# Designing a minibinder against an MmcQ/YjbR family protein

Target, an MmcQ/YjbR family DNA-binding protein from Actinomycetes: MASPDDVRTVALGLPEVDEKPHFGMPAFRVADKGFASVTKDHRRLFLHLDVADIEAELVHGDCQRLTRGATLIGLDADLMALDAERLQRLLLAAWRHRAPKKVLGRYES

Starting binder, 79 residues: GYDEVLSKLGIWFPDAEDPDFDGKEDLKDPEFQSLIREFIRIAREKGVSEDLIREVEYLQNRDFKALYKVLEKIVSLLQ

In silico complex, binder last:
């Protein structure tokens, strides 16, 4: 079962990530782009993901679409439902989705 | 409640410090505007000054990044 500290540890281990809380919520960005945040009640993890990753994760039946208005932007997941491997995989996928090409080039080369 | 409104508002501002993002389309979104109105209602209940509330009301359809800064200031005051 993942905690906000687990999210922080994994996210800050990724290249070019810093923490910039939004409205008191733990939130993480790569370069100036947010990719993950934890809700104020510390129960939900919001992840920005591309559509393919969202659809693949929804098959498990334990998370929800995250939308901004009419736009599908990511996933809303229950932190209590995430084990360490799933948390690491999803945070990496969110980071890849939001990372600038220059950052991705350094990471993947 | 207040924490839920803050969590939902956070969905709209992950790019607030991205220099290439200005948020003009986000300001027009009815869901966004509804969240700002709910934030204002709660802020009044919690005793936030009418000067700050008017600043939010002025910015909420004009300047996404300035709005973000005023909202964060209000949230900091309400801690």
């Amino acid at each position: 079962m993942a905690s906000p500290d687990d999210v922080r540890t994994v996210a800050l281990g990724l290249p070019e990530v810093d923490e910039k809380p939004h409205f008191g919520m733990p939130a993480f960005r790569v370069a100036d782009k947010g990719f993950a945040s934890v809700t104020k009640d510390h129960r939900r993890l919001f992840l920005h993901l591309d559509v393919a990753d969202i659809e693949a994760e929804l098959v498990h039946g334990d998370c929800q679409r995250l939308t901004r208005g009419a736009t599908l932007i990511g996933l809303d997941a229950d932190l209590m439902a995430l084990d360490a491997e799933r948390l690491q995989r999803l945070l990496l996928a969110a980071w890849r989705h939001r990372a600038p090409k220059k950052v991705l080039g350094r990471y993947e080369s | 409640g207040y924490d839920e409104v803050l969590s939902k508002l956070g969905i709209w501002f992950p790019d607030a410090e991205d220099p290439d993002f200005d948020g003009k389309e986000d300001l027009k979104d009815p869901e966004f505007q509804s969240l700002i109105r709910e934030f204002i209602r709660i802020a009044r209940e919690k005793g936030v000054s009418e000067d700050l509330i008017r600043e939010v009301e002025y910015l909420q359809n004009r300047d996404f990044k300035a709005l973000y800064k005023v909202l964060e200031k209000i949230v900091s005051l309400l801690q």

The site on the target included a loop bearing His22 and Phe23, strands carrying Gly34, Phe46, His48, Leu66 and Ile73, and the basic residues Lys20, Arg29, Lys33, Lys40, Arg68 and Arg98. The binder approached it with helix 1, the following loop and helix 5. All structures and effects on binding described here were computed from a model's assessment of the interface, not measured.

## 1. L6R

Leu6, in the binder's first helix, lay against target Phe23 and Lys40. Arginine left predicted binding about the same and was not kept. It retained both neighbours and hydrogen-bonded to the Phe23 backbone, a gain perhaps offset by placing its positive charge near Lys40.

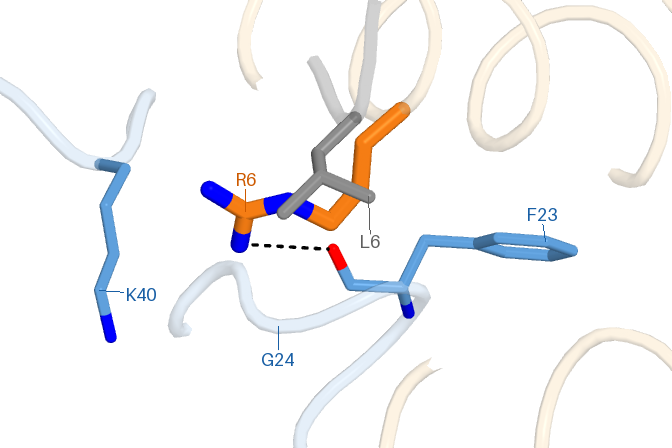
L6R beside Phe23, Gly24 and Lys40, with the old side chain gray, the new one orange and target residues blue. Dashes in these pictures mark polar contacts in a single prediction; the description keeps to bonds found in a majority of the models.

## 2. D51E

Binder Asp51, in helix 4, had no lasting contact with the target. The variant was a better predicted binder and became the best design so far. Glu51 made no lasting contact either, although binder Glu72 now touched target His22 and binder Leu6 left target Lys40. The contacts do not explain the gain.

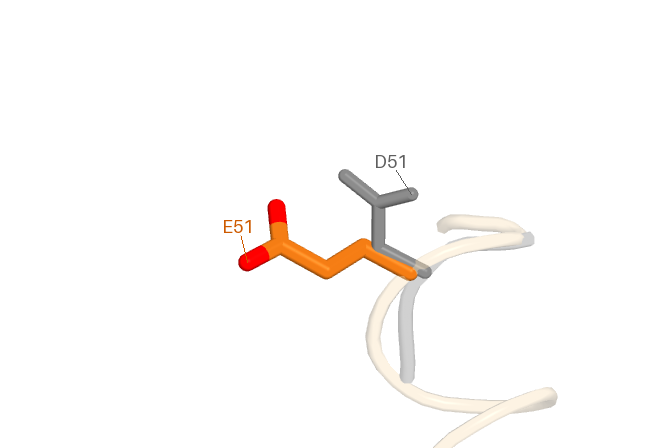
D51E, with no target residue near enough to be drawn.

## 3. L9Q

Leu9, in helix 1 of the binder, rested on target Phe23. Glutamine was expected to reduce affinity and was discarded. It lost that contact and the binder shifted: its Ile11 left target Phe46, Leu66 and Arg68, while its Trp12 reached target His22, Ala36 and Ser37. A polar amide probably made a poor partner for the phenyl ring.

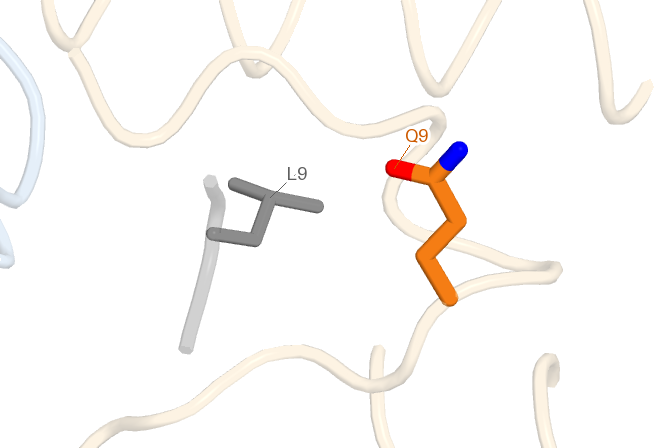
L9Q, with the old binder laid onto the new pose and no target residue near enough to be drawn.

## 4. L9V

Valine was next tried in place of the same leucine beside target Phe23. The predicted effect was negative, so Leu9 stayed. Val9 still touched the ring, but binder Leu6 lost it, and binder Pro14 lost its backbone hydrogen bond to target Gly34. Together with the glutamine result, this suggested that leucine's length and shape mattered as well as its hydrophobicity.

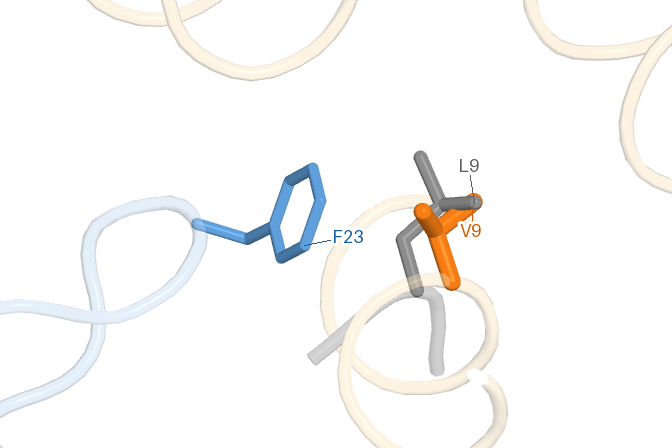
L9V next to target Phe23.

## 5. E72G

Binder Glu72, in helix 5, touched target His22 and Phe23 and hydrogen-bonded to the Phe23 backbone. The glycine variant came out behind in the prediction and was dropped. Gly72 only grazed Phe23, and binder Leu6 lost contact with that residue. Removing the side chain probably loosened the hold on the target loop, and glycine also tends to destabilize helices.

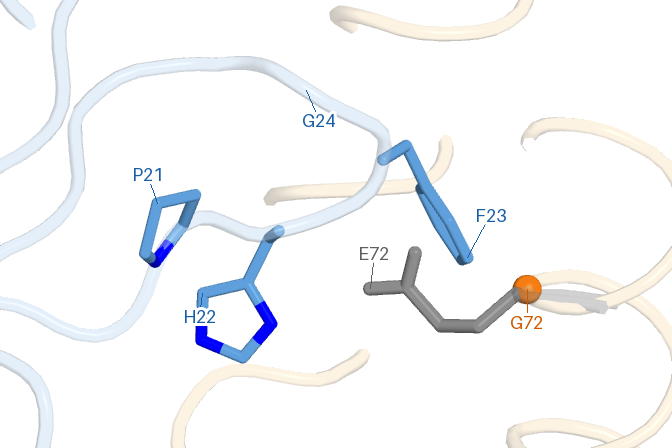
E72G facing target Pro21, His22, Phe23 and Gly24.

## 6. Y68D

Tyr68, also in the binder's fifth helix, leaned on target Phe23. Aspartate gave a poorer predicted binder and was rejected. It formed a hydrogen bond to target His22 but gave up Phe23, and the backbone bond between binder Pro14 and target Gly34 disappeared. The new polar contact apparently could not replace an aromatic surface.

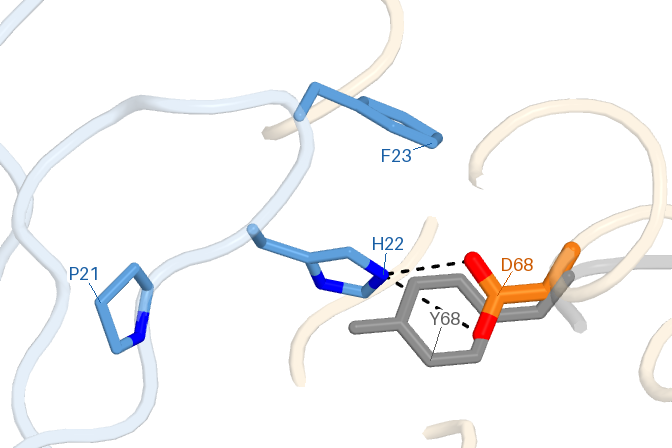
Y68D near target Pro21, His22 and Phe23.

## 7. D3E

Binder Asp3, near the start of helix 1, touched target Lys40. The prediction was essentially unchanged with glutamate, and Asp3 was retained. Glu3 made the same contact with the same charge, so its extra methylene seemed to add little.

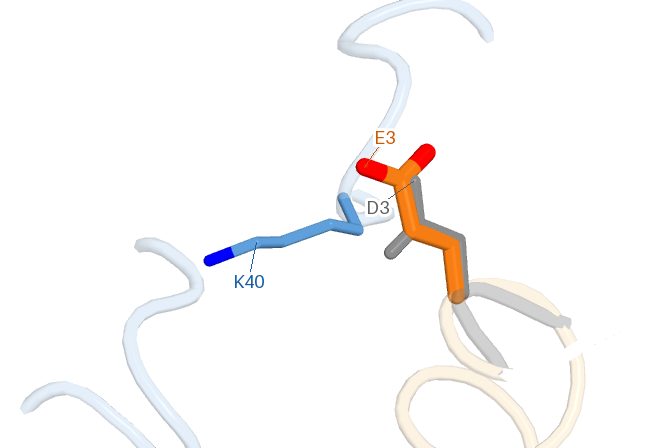
D3E beside target Lys40.

## 8. E72K

This mutation reversed the charge of binder Glu72, which contacted target His22 and hydrogen-bonded to the Phe23 backbone. It was expected to reduce affinity and was set aside. Lys72 still lay against Phe23 but lost both the hydrogen bond and His22, and the backbone bond from binder Pro14 to target Gly34 also went. Both replacements at position 72 thus removed the carboxylate's hydrogen bond, a plausible shared cause of their decline.

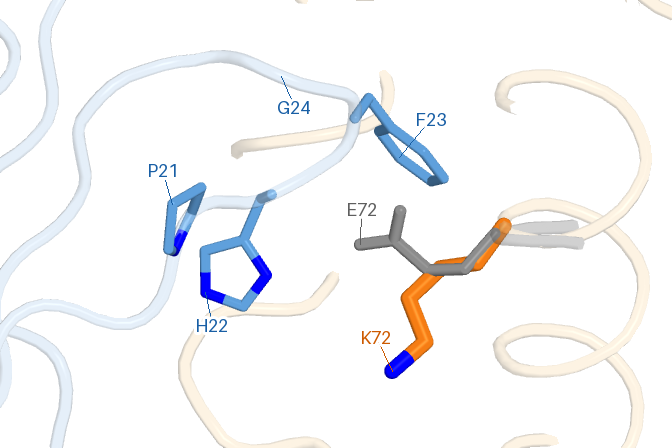
E72K facing target Pro21, His22, Phe23 and Gly24.

## 9. P14W

Binder Pro14, late in helix 1, touched target Gly34 and His48 and shared a backbone hydrogen bond with Gly34. The tryptophan variant was a far better predicted binder and became the best design so far.

Trp14 gave up the hydrogen bond but spread across target Gly34, Ala36, Phe46, Leu47, His48, Leu66 and Ile73. The indole probably covered a largely nonpolar patch that proline was too small to fill. Nearby, binder Ile11 moved from target Arg68 to Ile73, binder Asp15 gained a salt bridge to Arg68, and the backbone of binder Gly10 hydrogen-bonded to target His22.

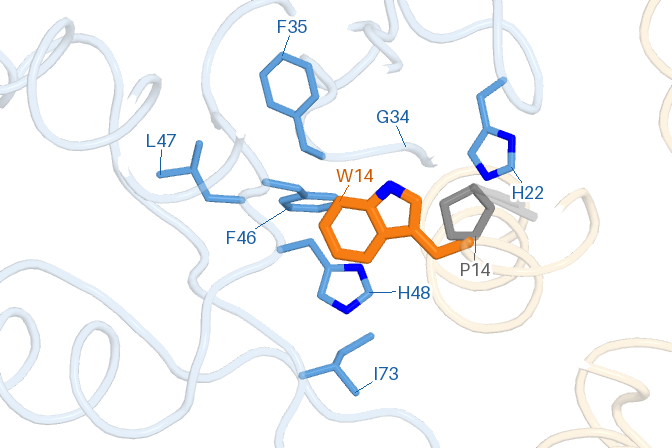
P14W among target His22, Gly34, Phe35, Phe46, Leu47, His48 and Ile73.

## 10. S7I

Ser7, in the binder's first helix, now touched target Phe46. Isoleucine made no clear difference to predicted binding and was not adopted. It added a contact with target Thr39, while binder Asp3 lost target Lys40 and binder Ile11 exchanged target Ile73 for Arg68. The extra bulk seemed to redistribute contacts without improving the fit.

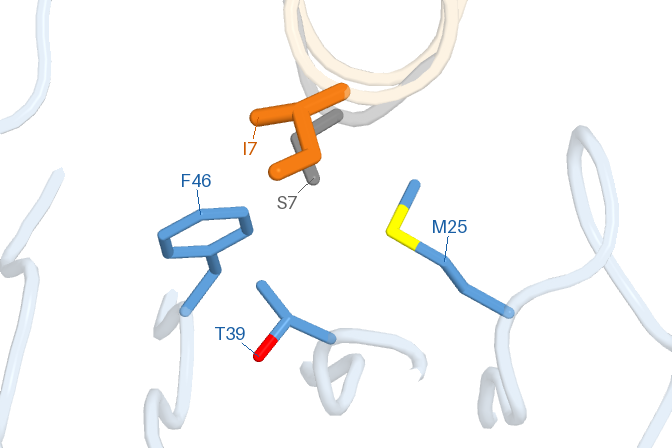
S7I near target Met25, Thr39 and Phe46.

## 11. G1Q

Gly1, at the binder's amino terminus, formed no persistent contact with the target. The predicted effect of glutamine was neutral, and glycine remained. Gln1 also stayed off the target, which probably left its side chain little to contribute.

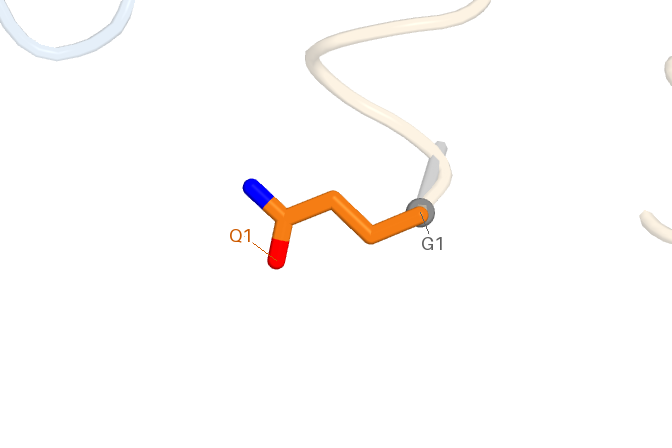
G1Q, with no target residue near enough to be drawn.

## 12. G10S

Binder Gly10, in helix 1, hydrogen-bonded through its backbone to target His22. The serine variant came out level in the prediction and was not carried forward. Ser10 preserved the bond and touched target His22 and Phe23, while binder Tyr68 gained a hydrogen bond to His22. There appeared to be room for a small side chain, but no need for one.

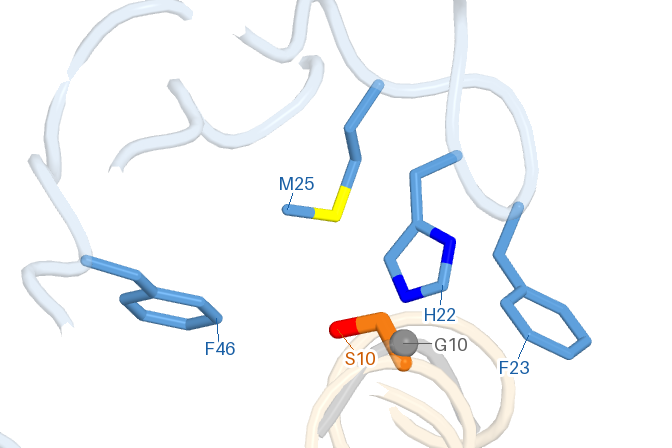
G10S beside target His22, Phe23, Met25 and Phe46.

## 13. D15W

Asp15, at the end of the binder's first helix, formed salt bridges with target Arg68 and Arg98. Tryptophan had a negative predicted effect, so aspartate stayed. Trp15 hydrogen-bonded to target His48 and lay against His48, Arg68 and Ile73, but both salt bridges were gone. Beside these arginines, charge pairing was probably worth more than added surface.

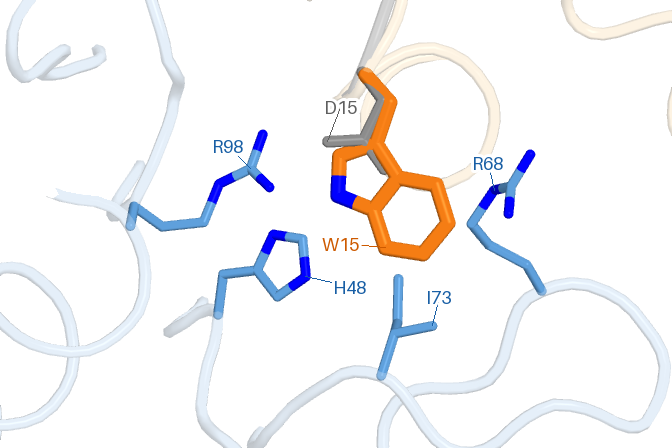
D15W among target His48, Arg68, Ile73 and Arg98.

## 14. D26L

Binder Asp26, in helix 2, only brushed target Arg68. Leucine was expected to enhance affinity, and this variant became the best design so far. Leu26 settled against Arg68, and binder Asp18 gained a contact with target Lys33. Arginine offers a hydrocarbon stem and a flat face as well as a charge, and leucine may have used that surface better than an aspartate that formed no salt bridge.

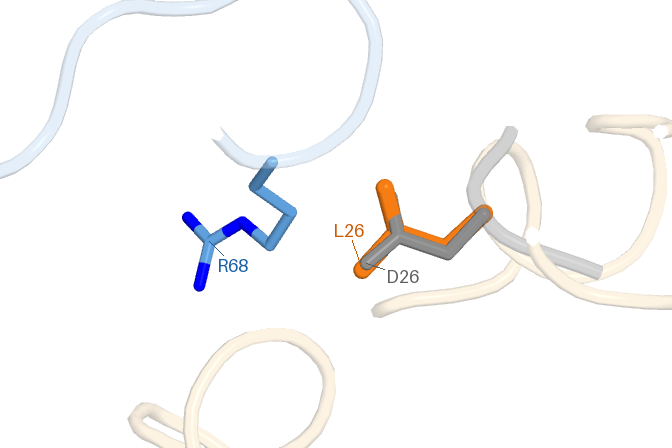
D26L against target Arg68.

## 15. W14Y

Binder Trp14 covered target Gly34, Phe46, Leu47, His48, Leu66 and Ile73. With tyrosine, predicted binding was comparable, and tryptophan was kept. Tyr14 retained His48 and Ile73 but otherwise lay against target Arg68 and Arg98, and binder Asp15 lost its salt bridge to Arg98. A different large aromatic could apparently serve here through partly different contacts.

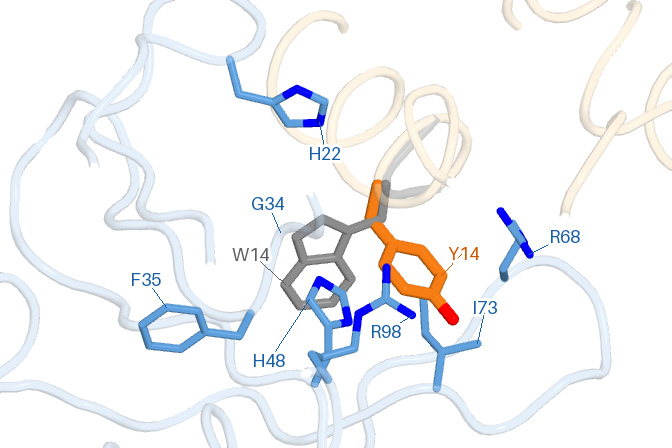
W14Y among target His22, Gly34, Phe35, His48, Arg68, Ile73 and Arg98.

## 16. G10S

Serine again replaced binder Gly10, the backbone partner of target His22, this time with Leu26 present. The prediction hardly moved, and Gly10 stayed. As before, Ser10 kept the bond and touched target His22 and Phe23, and binder Tyr68 hydrogen-bonded to His22. The backbone interaction, available to either residue, was probably what counted.

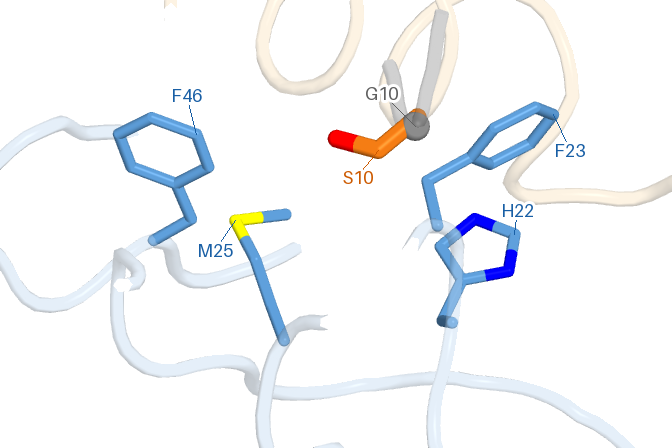
G10S in the Leu26 design, beside target His22, Phe23, Met25 and Phe46.

## 17. W14D

Aspartate replaced binder Trp14, whose ring spanned the target patch around Phe46, His48, Leu66 and Ile73. This variant came out far behind in the prediction and was rejected. Asp14 hydrogen-bonded to target His22 and His48 but abandoned the nonpolar residues, and binder Gly10 and Tyr68 lost their contacts with His22. A small charged group probably left the patch uncovered and was costly to remove from water.

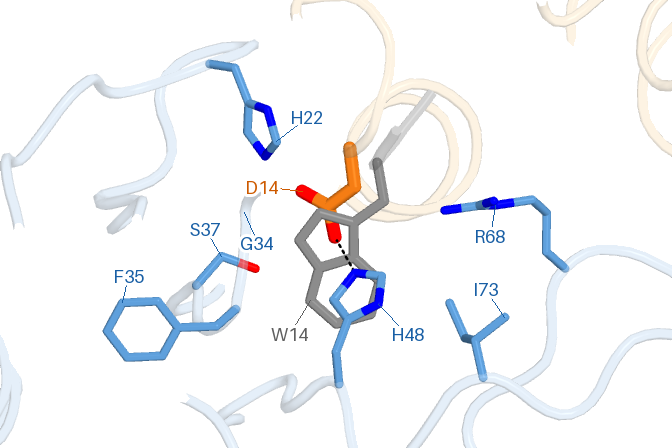
W14D among target His22, Gly34, Phe35, Ser37, His48, Arg68 and Ile73.

## 18. V75L

Val75, in helix 5 of the binder, sat against target Phe23. The leucine variant was a poorer predicted binder and was not kept. Leu75 still touched Phe23, but binder Glu72 lost its hydrogen bond to that residue's backbone, binder Tyr68 left target His22, and binder Ile11 left target Leu66. The longer side chain may have crowded an already close fit.

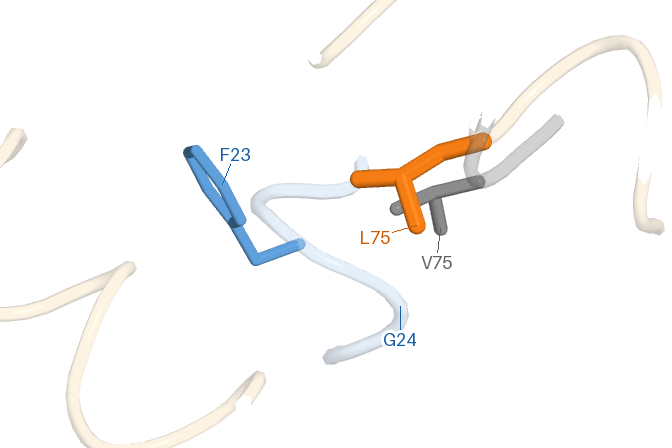
V75L beside target Phe23 and Gly24.

## The final design

The best design overall carried P14W/D26L/D51E. It was a far better predicted binder than the starting sequence, and its interface was modelled with confidence.

Final binder: GYDEVLSKLGIWFWDAEDPDFDGKELLKDPEFQSLIREFIRIAREKGVSEELIREVEYLQNRDFKALYKVLEKIVSLLQ

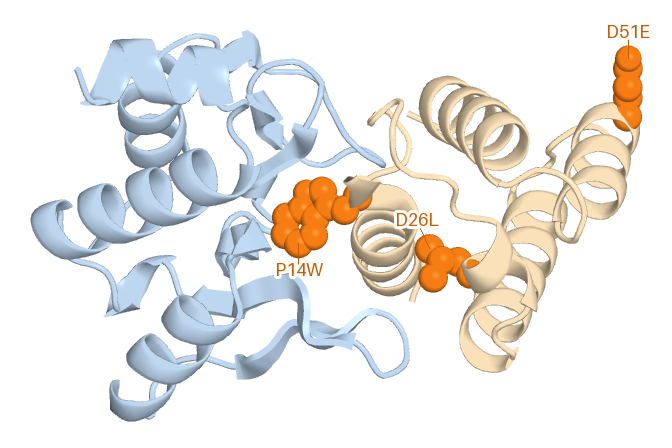
The final complex, with the target pale blue, the binder pale orange and the side chains that differ from the start as orange spheres.

## What the target wants from a binder

The predictions favor a large aromatic at binder position 14. Tryptophan covered the target patch around Phe46, His48, Leu66 and Ile73, with binder Ile11 alongside, and tyrosine did about as well. Proline was far less favorable, and aspartate is the clearest replacement to avoid.

Around target His22 and Phe23, the predictions favor a close-fitting, mostly hydrophobic cradle, formed here by binder Leu6, Leu9, Phe13, Tyr68, Leu71 and Val75. Hydrogen bonds from Glu72 and the backbone of position 10 complete it. Polar replacements at 9 or 68, loss of the glutamate at 72, and even exchanges between leucine and valine at 9 or 75 were disfavored.

At target Arg68 and Arg98, the predictions favor keeping the charge of binder Asp15 and placing a nonpolar leucine at position 26 against Arg68. Binder positions 1, 3, 6, 7 and 10 tolerated the mutations tried without a clear gain, while Glu51 was favored for reasons the contacts did not reveal.